An exposed phenylalanine, with a second one a helical turn away, marks this site on a pectinesterase inhibitor domain-containing protein from Pooideae grasses. The two rings belong to a hydrophobic patch with a mostly acidic rim, which a 71-residue minibinder faces with its β-strands.

Target: MAAAIQQQQQHMSLLLLTFLLAASTAAARPSYVIKSTCVVITNATVGTPYRYCVRTLSADPAAAPATDARGLAIAAAKLTATNVSSTLHLLNLLVDALQNCIVTYQFMQGDVAGALDDLSAGRLDVASPKLKSASFQPDFCELAMMESDTNKDPVSEENNANQLVSGMAYNIAELVANRRPPPPR

Starting binder: MLRVELEGKDLIIYLDGEEYVIRDLKDKRQKFPFDDPRGRRVAVYVKLEPDKVKVKIKVGDEKYKATLKRQ

This is the structural model for those sequences.
């Protein structure tokens, strides 16, 4: 800290001007407070890499005006609070998307169970629309997962497989339902 | 050649020269399955928000999304 301020103290009017602007212009190097604090915690604790500490605090506008380790702790806690809030928002979006997928798969489960009963009873024309309805449910889950701000779909492979297998069941049921009667003997 | 328009509470989907209309969108998430004349599955997922309508569509293996302003 003192070294960066001492370079500016050679110009008294410039020191006052850069004090008004200094929060934004430690341009070429991290502050002494940041580097010295990061050295101390890296030596005394486990889990905070030196480069991470310096890079993260140097990039944070709330850390730039810090003059001591207490100010850096406040800045790090504020950064943590922001990241926690952002993560909670993301988690809520994912929960909402997953809840929609659960609903679609519960509907699919009912359709498939009903179609199985109908197929076993030879009611192909009743089973076929249930299998068609079931084949759409993985698509609706996939679309529900697009509402989150993440690109990850934790059931993407399952959605694809379930679309294919239910679509196949529908197509086979349709083939059998639309089969011509055999010719008379 | 998928295009989506909103007219009041009616959602109009243009797909390969065909027109699909979903009338009277509700203030809730809605799901609409369609078959196109070529036998492709068309899945439409709609979410109404106070000032906009979010539309997501899967046509075969292709996915699309659009956000439309409510009037």
């Amino acid at each position: 800290m003192a070294a960066a301020i001492q370079q500016q103290q050679q110009h008294m009017s410039l020191l006052l001007l850069t004090f008004l602007l200094a929060a934004s212009t430690a341009a070429a190097r991290p502050s002494y407070v940041i580097k010295s604090t990061c050295v101390v915690i890296t030596n005394a604790t486990v889990g905070t890499p030196y480069r991470y500490c310096v890079r993260t605090l140097s990039a944070d506008p709330a850390a730039a005006p810090a003059t001591d380790a207490r100010g850096l702790a406040i800045a790090a806690a504020k950064l943590t609070a922001t990241n926690v809030s952002s993560t909670l928002h993301l988690l809520n979006l994912l929960v909402d998307a997953l809840q929609n997928c659960i609903v679609t798969y519960q509907f699919m489960q009912g359709d498939v169970a009903g179609a199985l009963d109908d197929l076993s009873a030879g009611r192909l024309d009743v089973a076929s629309p249930k299998l068609k309805s079931a084949s759409f449910q993985p698509d609706f889950c996939e679309l529900a997962m697009m509402e989150s701000d993440t690109n990850k779909d934790p059931v993407s492979e399952e959605n694809n497989a379930n679309q294919l297998v239910s679509g196949m069941a529908y197509n086979i049921a349709e083939l059998v339902a639309n089969r011509r009667p055999p010719p008379p003997r | 050649m998928l295009r989506v328009e909103l007219e009041g509470k009616d959602l109009i989907i243009y797909l390969d020269g065909e027109e699909y209309v979903i009338r009277d969108l509700k203030d809730k998430r809605q799901k609409f399955p369609f078959d196109d004349p070529r036998g492709r599955r068309v899945a439409v997922y709609v979410k109404l928000e106070p000032d906009k309508v979010k539309v997501k569509i899967k046509v075969g293996d292709e996915k699309y999304k659009a956000t439309l302003k409510r009037q």

The complexes are computer models, and every binding outcome is predicted from them rather than measured. Each candidate mutates the template, the best binder so far. Residues numbered above 71 are the target's; lower numbers are the binder's unless stated otherwise.

## Candidate 1

D35 forms a salt bridge with target K132, while V42 grazes F136. What follows from D to Y at position 35 with V to A at position 42?

Prediction: Binding is far weaker, and no reliable pose emerges. Losing the charge pair, the valine's support for its strand, or both may be responsible.

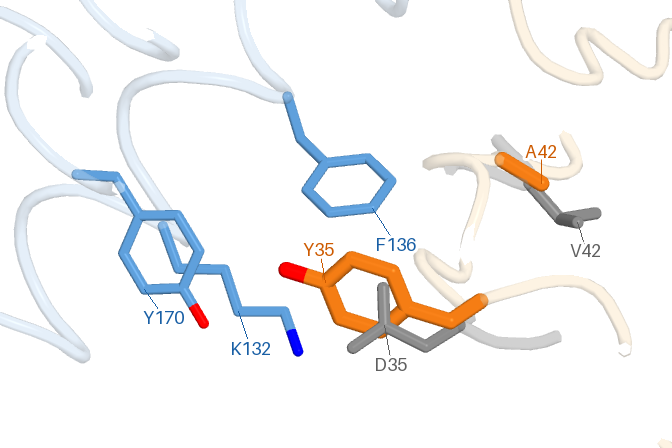
D to Y at 35 and V to A at 42, overlaid on the template's pose, with old side chains gray, new ones orange and target K132, F136 and Y170 blue. These views use one predicted model apiece and draw its polar contacts as dashes; the text follows the consensus of the predictions, so the two can differ.

## Candidate 2

K31 rests against target F140, and K47 has no lasting contact. What about K to T at position 31 with K to E at position 47?

Prediction: Binding is essentially unchanged. T31 still meets F140, suggesting that this contact does not require lysine.

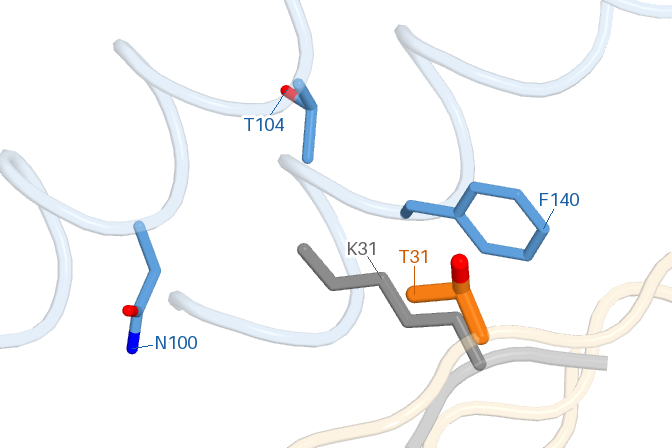
K to T at 31, near target N100, T104 and F140.

## Candidate 3

K31 touches F140. K56 lies against target L143 and M146, hydrogen-bonds to their backbone and pairs with E147. How does K to N at position 31 fare with K to Y at position 56?

Prediction: Binding is stronger, and this becomes the template. N31 keeps F140, Y56 lies across L143, M146 and E147, and K65 gains a salt bridge to D149. A broad ring may suit this largely hydrophobic surface, though neither mutation is tested alone.

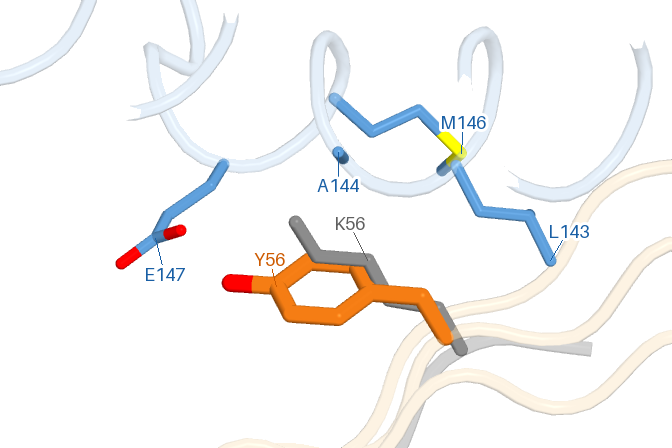
K to Y at 56, beside target L143, M146 and E147.

## Candidate 4

In this template, K47 leans on target E147 and forms a salt bridge with it. What does K to R at position 47 do?

Prediction: Binding holds level. R47 keeps E147 and also pairs with D96, without evident benefit, so lysine stays.

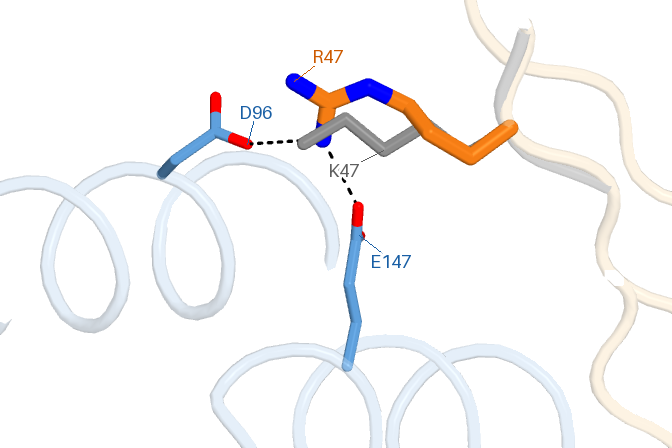
K to R at 47, with target D96 and E147.

## Candidate 5

R41 touches target F136 and Q163 and pairs with D139. What happens with R to K at position 41?

Prediction: Stronger binding makes this the template. K41 keeps F136 and D139, settles against S135, and hydrogen-bonds to Q163 and the S135 backbone. Lysine's compact charged tip probably fits these polar partners better than arginine's broad one.

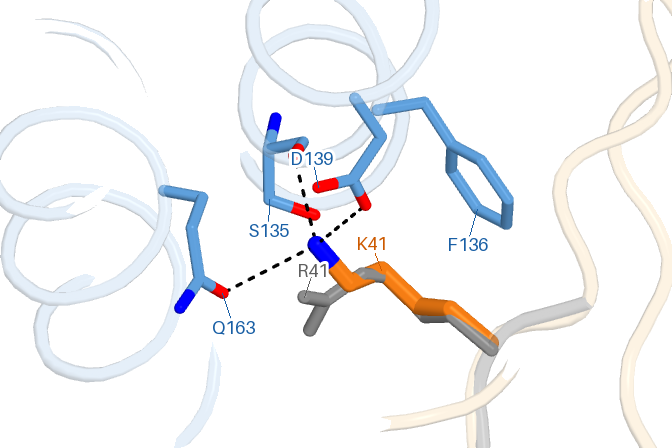
R to K at 41, among target S135, F136, D139 and Q163.

## Candidate 6

F32 only brushes target F140. Does F to Y at position 32 matter?

Prediction: Binding is about the same, and F32 stays. Y32 is equally peripheral, so its hydroxyl apparently offers the target nothing.

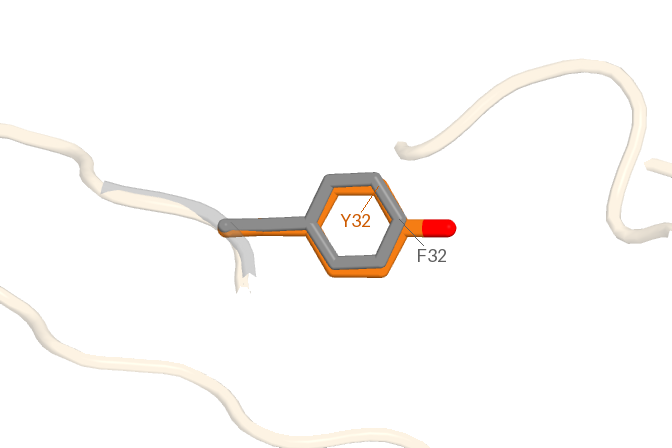
F to Y at 32, with no target residue close enough to draw.

## Candidate 7

K41 engages target S135, F136, D139 and Q163, while K47 pairs with E147. What comes of K to R at position 41 with K to Q at position 47?

Prediction: The candidate binds more weakly. R41 gives up the hydrogen bonds to S135 and Q163, and Q47 scarcely reaches E147. Candidate 5 implicates the arginine, and the lost charge at 47 may add to the cost.

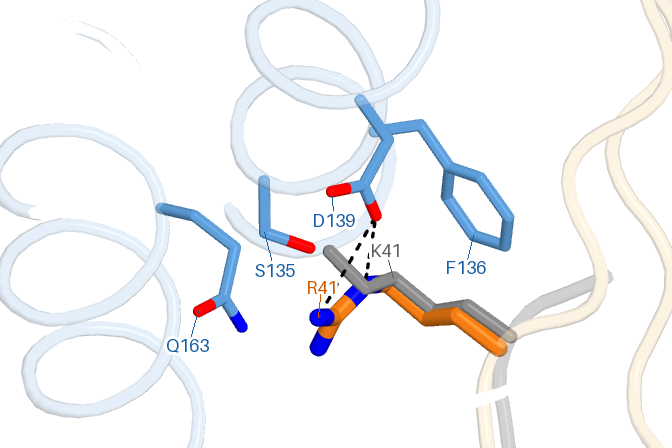
K to R at 41, among target S135, F136, D139 and Q163.

## Candidate 8

R29 forms a salt bridge with target D96, and Y64 skims M146. How about R to L at position 29 with Y to V at position 64?

Prediction: Binding weakens. L29 only grazes N100, while V64 still skims M146. Removing a positive charge from the acidic rim is a plausible cause, though valine could also contribute.

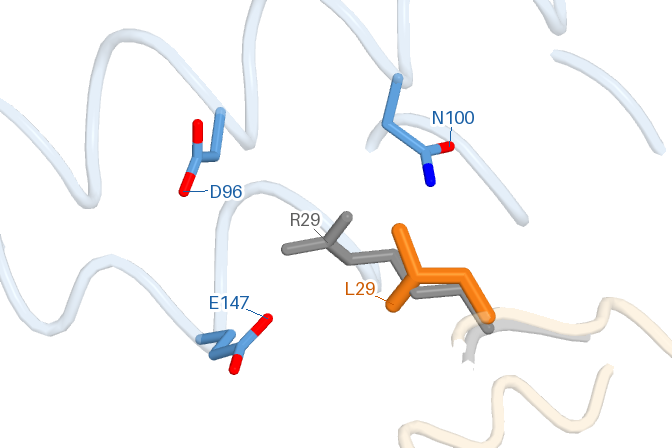
R to L at 29, near target D96, N100 and E147.

## Candidate 9

Y45 covers target L143, A144 and E147, hydrogen-bonding to the last, which K47 also pairs with. What results from Y to L at position 45 with K to H at position 47?

Prediction: Binding is stronger, and both mutations enter the template. L45 keeps L143 and A144, while H47 touches and hydrogen-bonds to E147. R29 gains a hydrogen bond to N100, and K54 comes to rest against E147. The smaller leucine may give its polar neighbors room to settle, but the two effects cannot be separated.

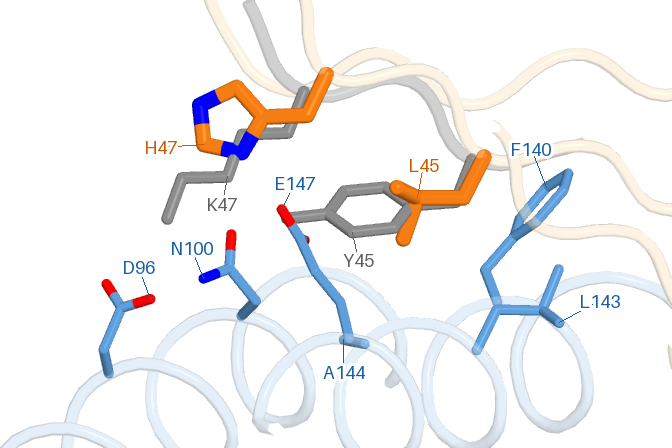
Y to L at 45 and K to H at 47, facing target L143, A144 and E147.

## Candidate 10

R29 now engages target D96, N100 and E147, and L45 meets L143 and A144. What about R to K at position 29 with L to Y at position 45?

Prediction: Binding hardly moves, and the template stands. K29 barely reaches arginine's partners, while Y45 regains its hydrogen bond to E147. Loss and gain may cancel.

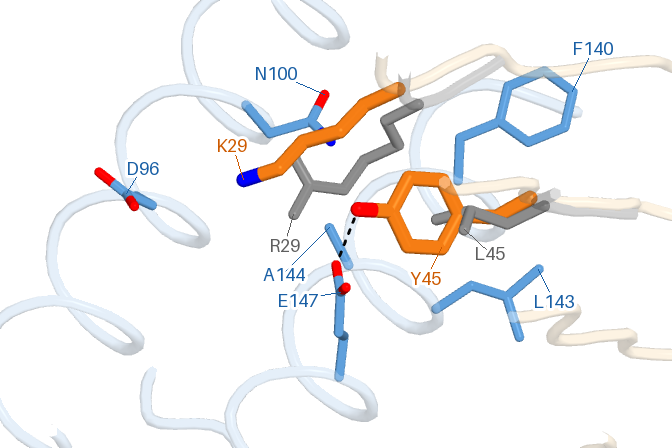
R to K at 29 and L to Y at 45, near target D96, N100, L143 and E147.

## Candidate 11

F34 makes glancing contact with target F136. How does F to W at position 34 fare?

Prediction: Weaker binding results. W34 remains marginal, and R29 loses its hydrogen bond to N100. Local contacts do not explain the outcome; the larger ring may disturb the binder's own packing.

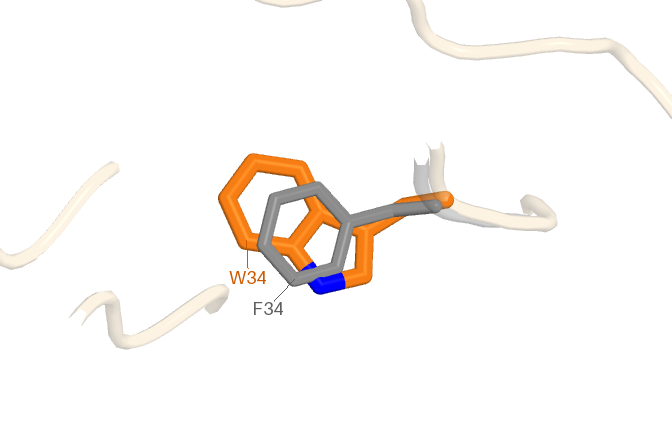
F to W at 34, with no target residue close enough to draw.

## Candidate 12

V44 lightly brushes target F140 and L143. What does V to A at position 44 do?

Prediction: Binding is little changed, and V44 stays. Alanine brushes the same residues, so there is probably little contact to lose.

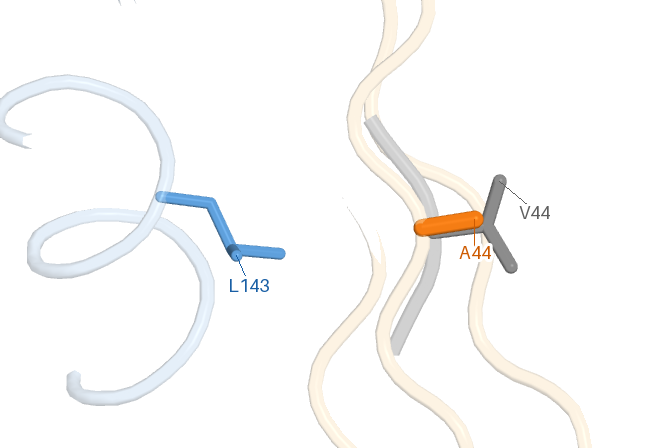
V to A at 44, near target L143.

## Candidate 13

L68 has no consistent partner on the target. What follows from L to R at position 68?

Prediction: Binding stays level, and L68 is retained. R68 finds no partner either, suggesting that positive charge needs proper placement to help.

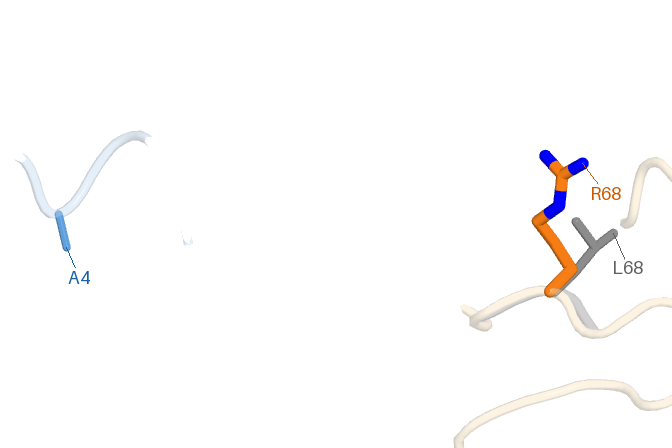
L to R at 68, near the target's A4.

## Candidate 14

G39 lacks a lasting contact, whereas K41 engages target S135, F136, D139 and Q163. What happens with G to K at position 39 and K to I at position 41?

Prediction: Binding is much weaker. The pose shifts, and neither new residue holds a contact. Isoleucine cannot replace lysine's salt bridge or hydrogen bonds, a likely cause, although replacing glycine may also strain the backbone.

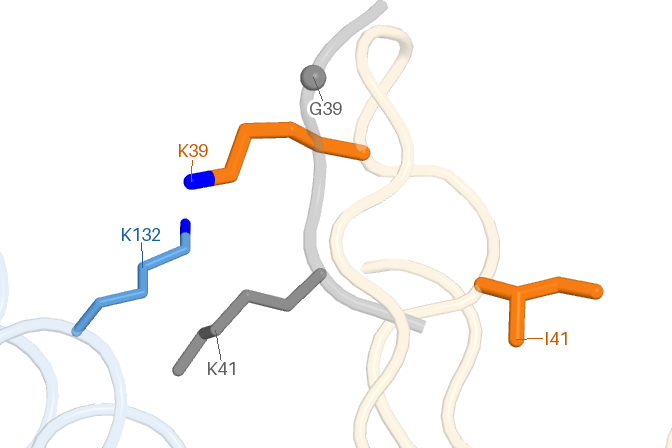
G to K at 39 and K to I at 41, near target K132, with the old binder overlaid on the new pose.

## Candidate 15

P33 sits against target F136 and F140, and Y56 spans L143, M146 and E147. What comes of P to Q at position 33 with Y to K at position 56?

Prediction: The pair leaves binding far weaker. Q33 loses F140, K56 recovers its original contacts, and R29 and H47 each lose a hydrogen bond. Both mutations plausibly thin the cover over the hydrophobic patch.

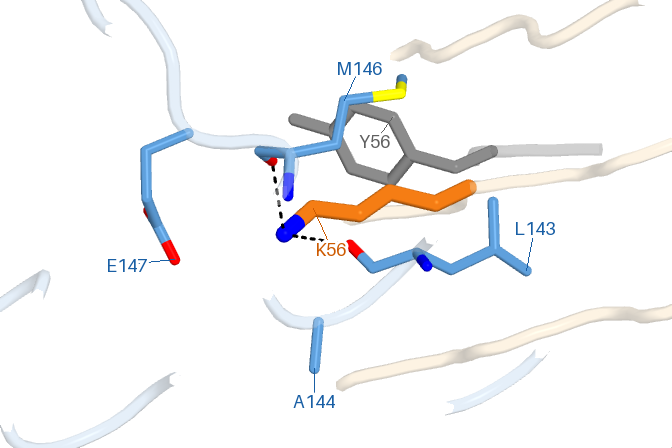
Y to K at 56, beside target L143, M146 and E147.

## Candidate 16

N31 touches target F140, while K41 holds S135, F136, D139 and Q163. How about N to Q at position 31 with K to R at position 41?

Prediction: Binding comes out weaker. Q31 keeps F140, but the pose shifts and R41 lacks the hydrogen bonds to S135 and Q163. This fits the preference for lysine in candidate 5.

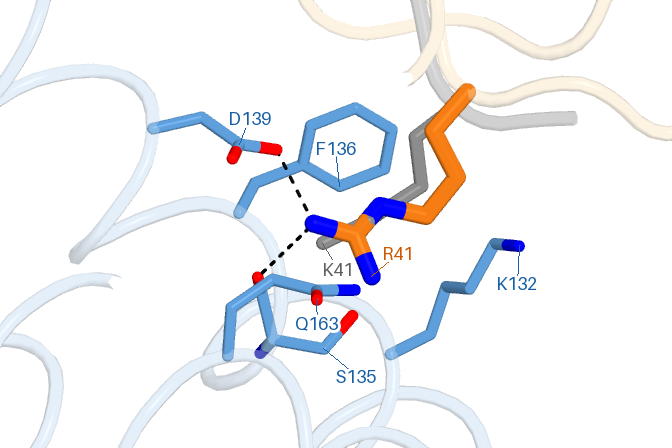
K to R at 41, among target S135, F136, D139 and Q163.

## Candidate 17

P33 nestles against target F136 and F140. What does P to W at position 33 do?

Prediction: It weakens binding. W33 touches both rings and adds K132, but R29 loses its hydrogen bond to N100 and K41 no longer presses against S135. The extra bulk may unsettle neighboring contacts.

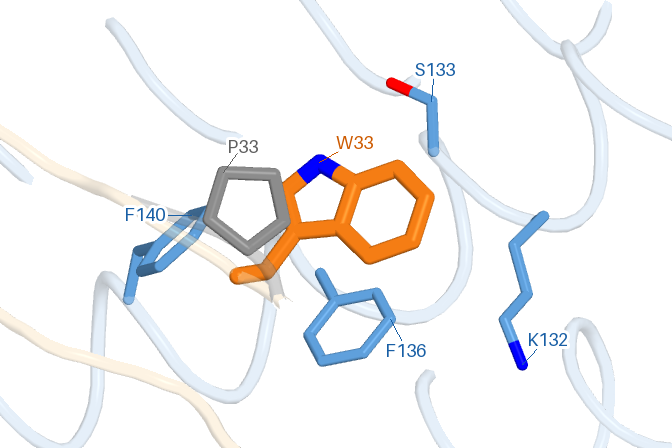
P to W at 33, against target K132, F136 and F140.

## Candidate 18

F34 grazes target F136, and V44 skims F140 and L143. What results from F to N at position 34 with V to T at position 44?

Prediction: Binding is weaker. Both new residues stay peripheral, while L45 shifts from A144 toward E147 and H47 no longer rests against E147. Polar replacements may loosen the binder's core behind the interface.

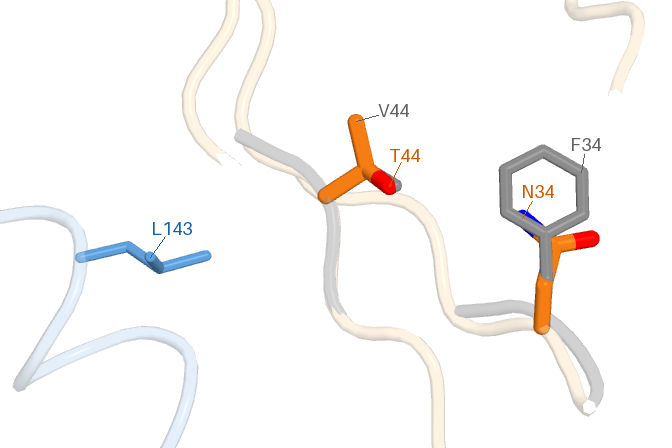
F to N at 34 and V to T at 44, near target L143.

## What does this target want?

Candidate 9 is the best design, with predicted binding far stronger than the start's. It carries N31, K41, L45, H47 and Y56.

Final binder: MLRVELEGKDLIIYLDGEEYVIRDLKDKRQNFPFDDPRGRKVAVLVHLEPDKVKVYIKVGDEKYKATLKRQ

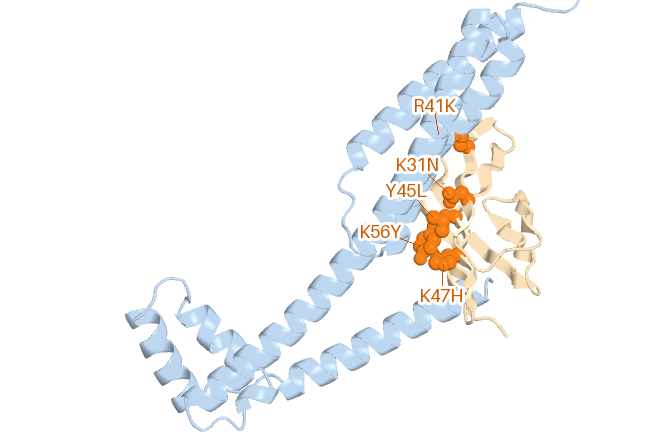
The final complex, with the target pale blue, the binder pale orange and side chains changed from the start as orange spheres.

The predictions favor compact side chains over the target's phenylalanines: P33 and A43 meet both F136 and F140, and N31 meets F140. Further along, L45 and Y56 cover L143, A144 and M146, though tyrosine at 45 also serves when paired with K29.

Around this patch they favor well-placed polar partners. The clearest preference is lysine at 41, which pairs with D139 and hydrogen-bonds to S135 and Q163. R29, H47 and K54 gather around E147, K58 and K63 pair with E142, and D35 meets K132.

The predictions argue against arginine at 41 and tryptophan at 33 or 34. Less certainly, since those mutations come in pairs, they discourage removing the charges at 29, 35 and 41 or making 33 and 34 polar. An extra contact alone does not ensure stronger predicted binding.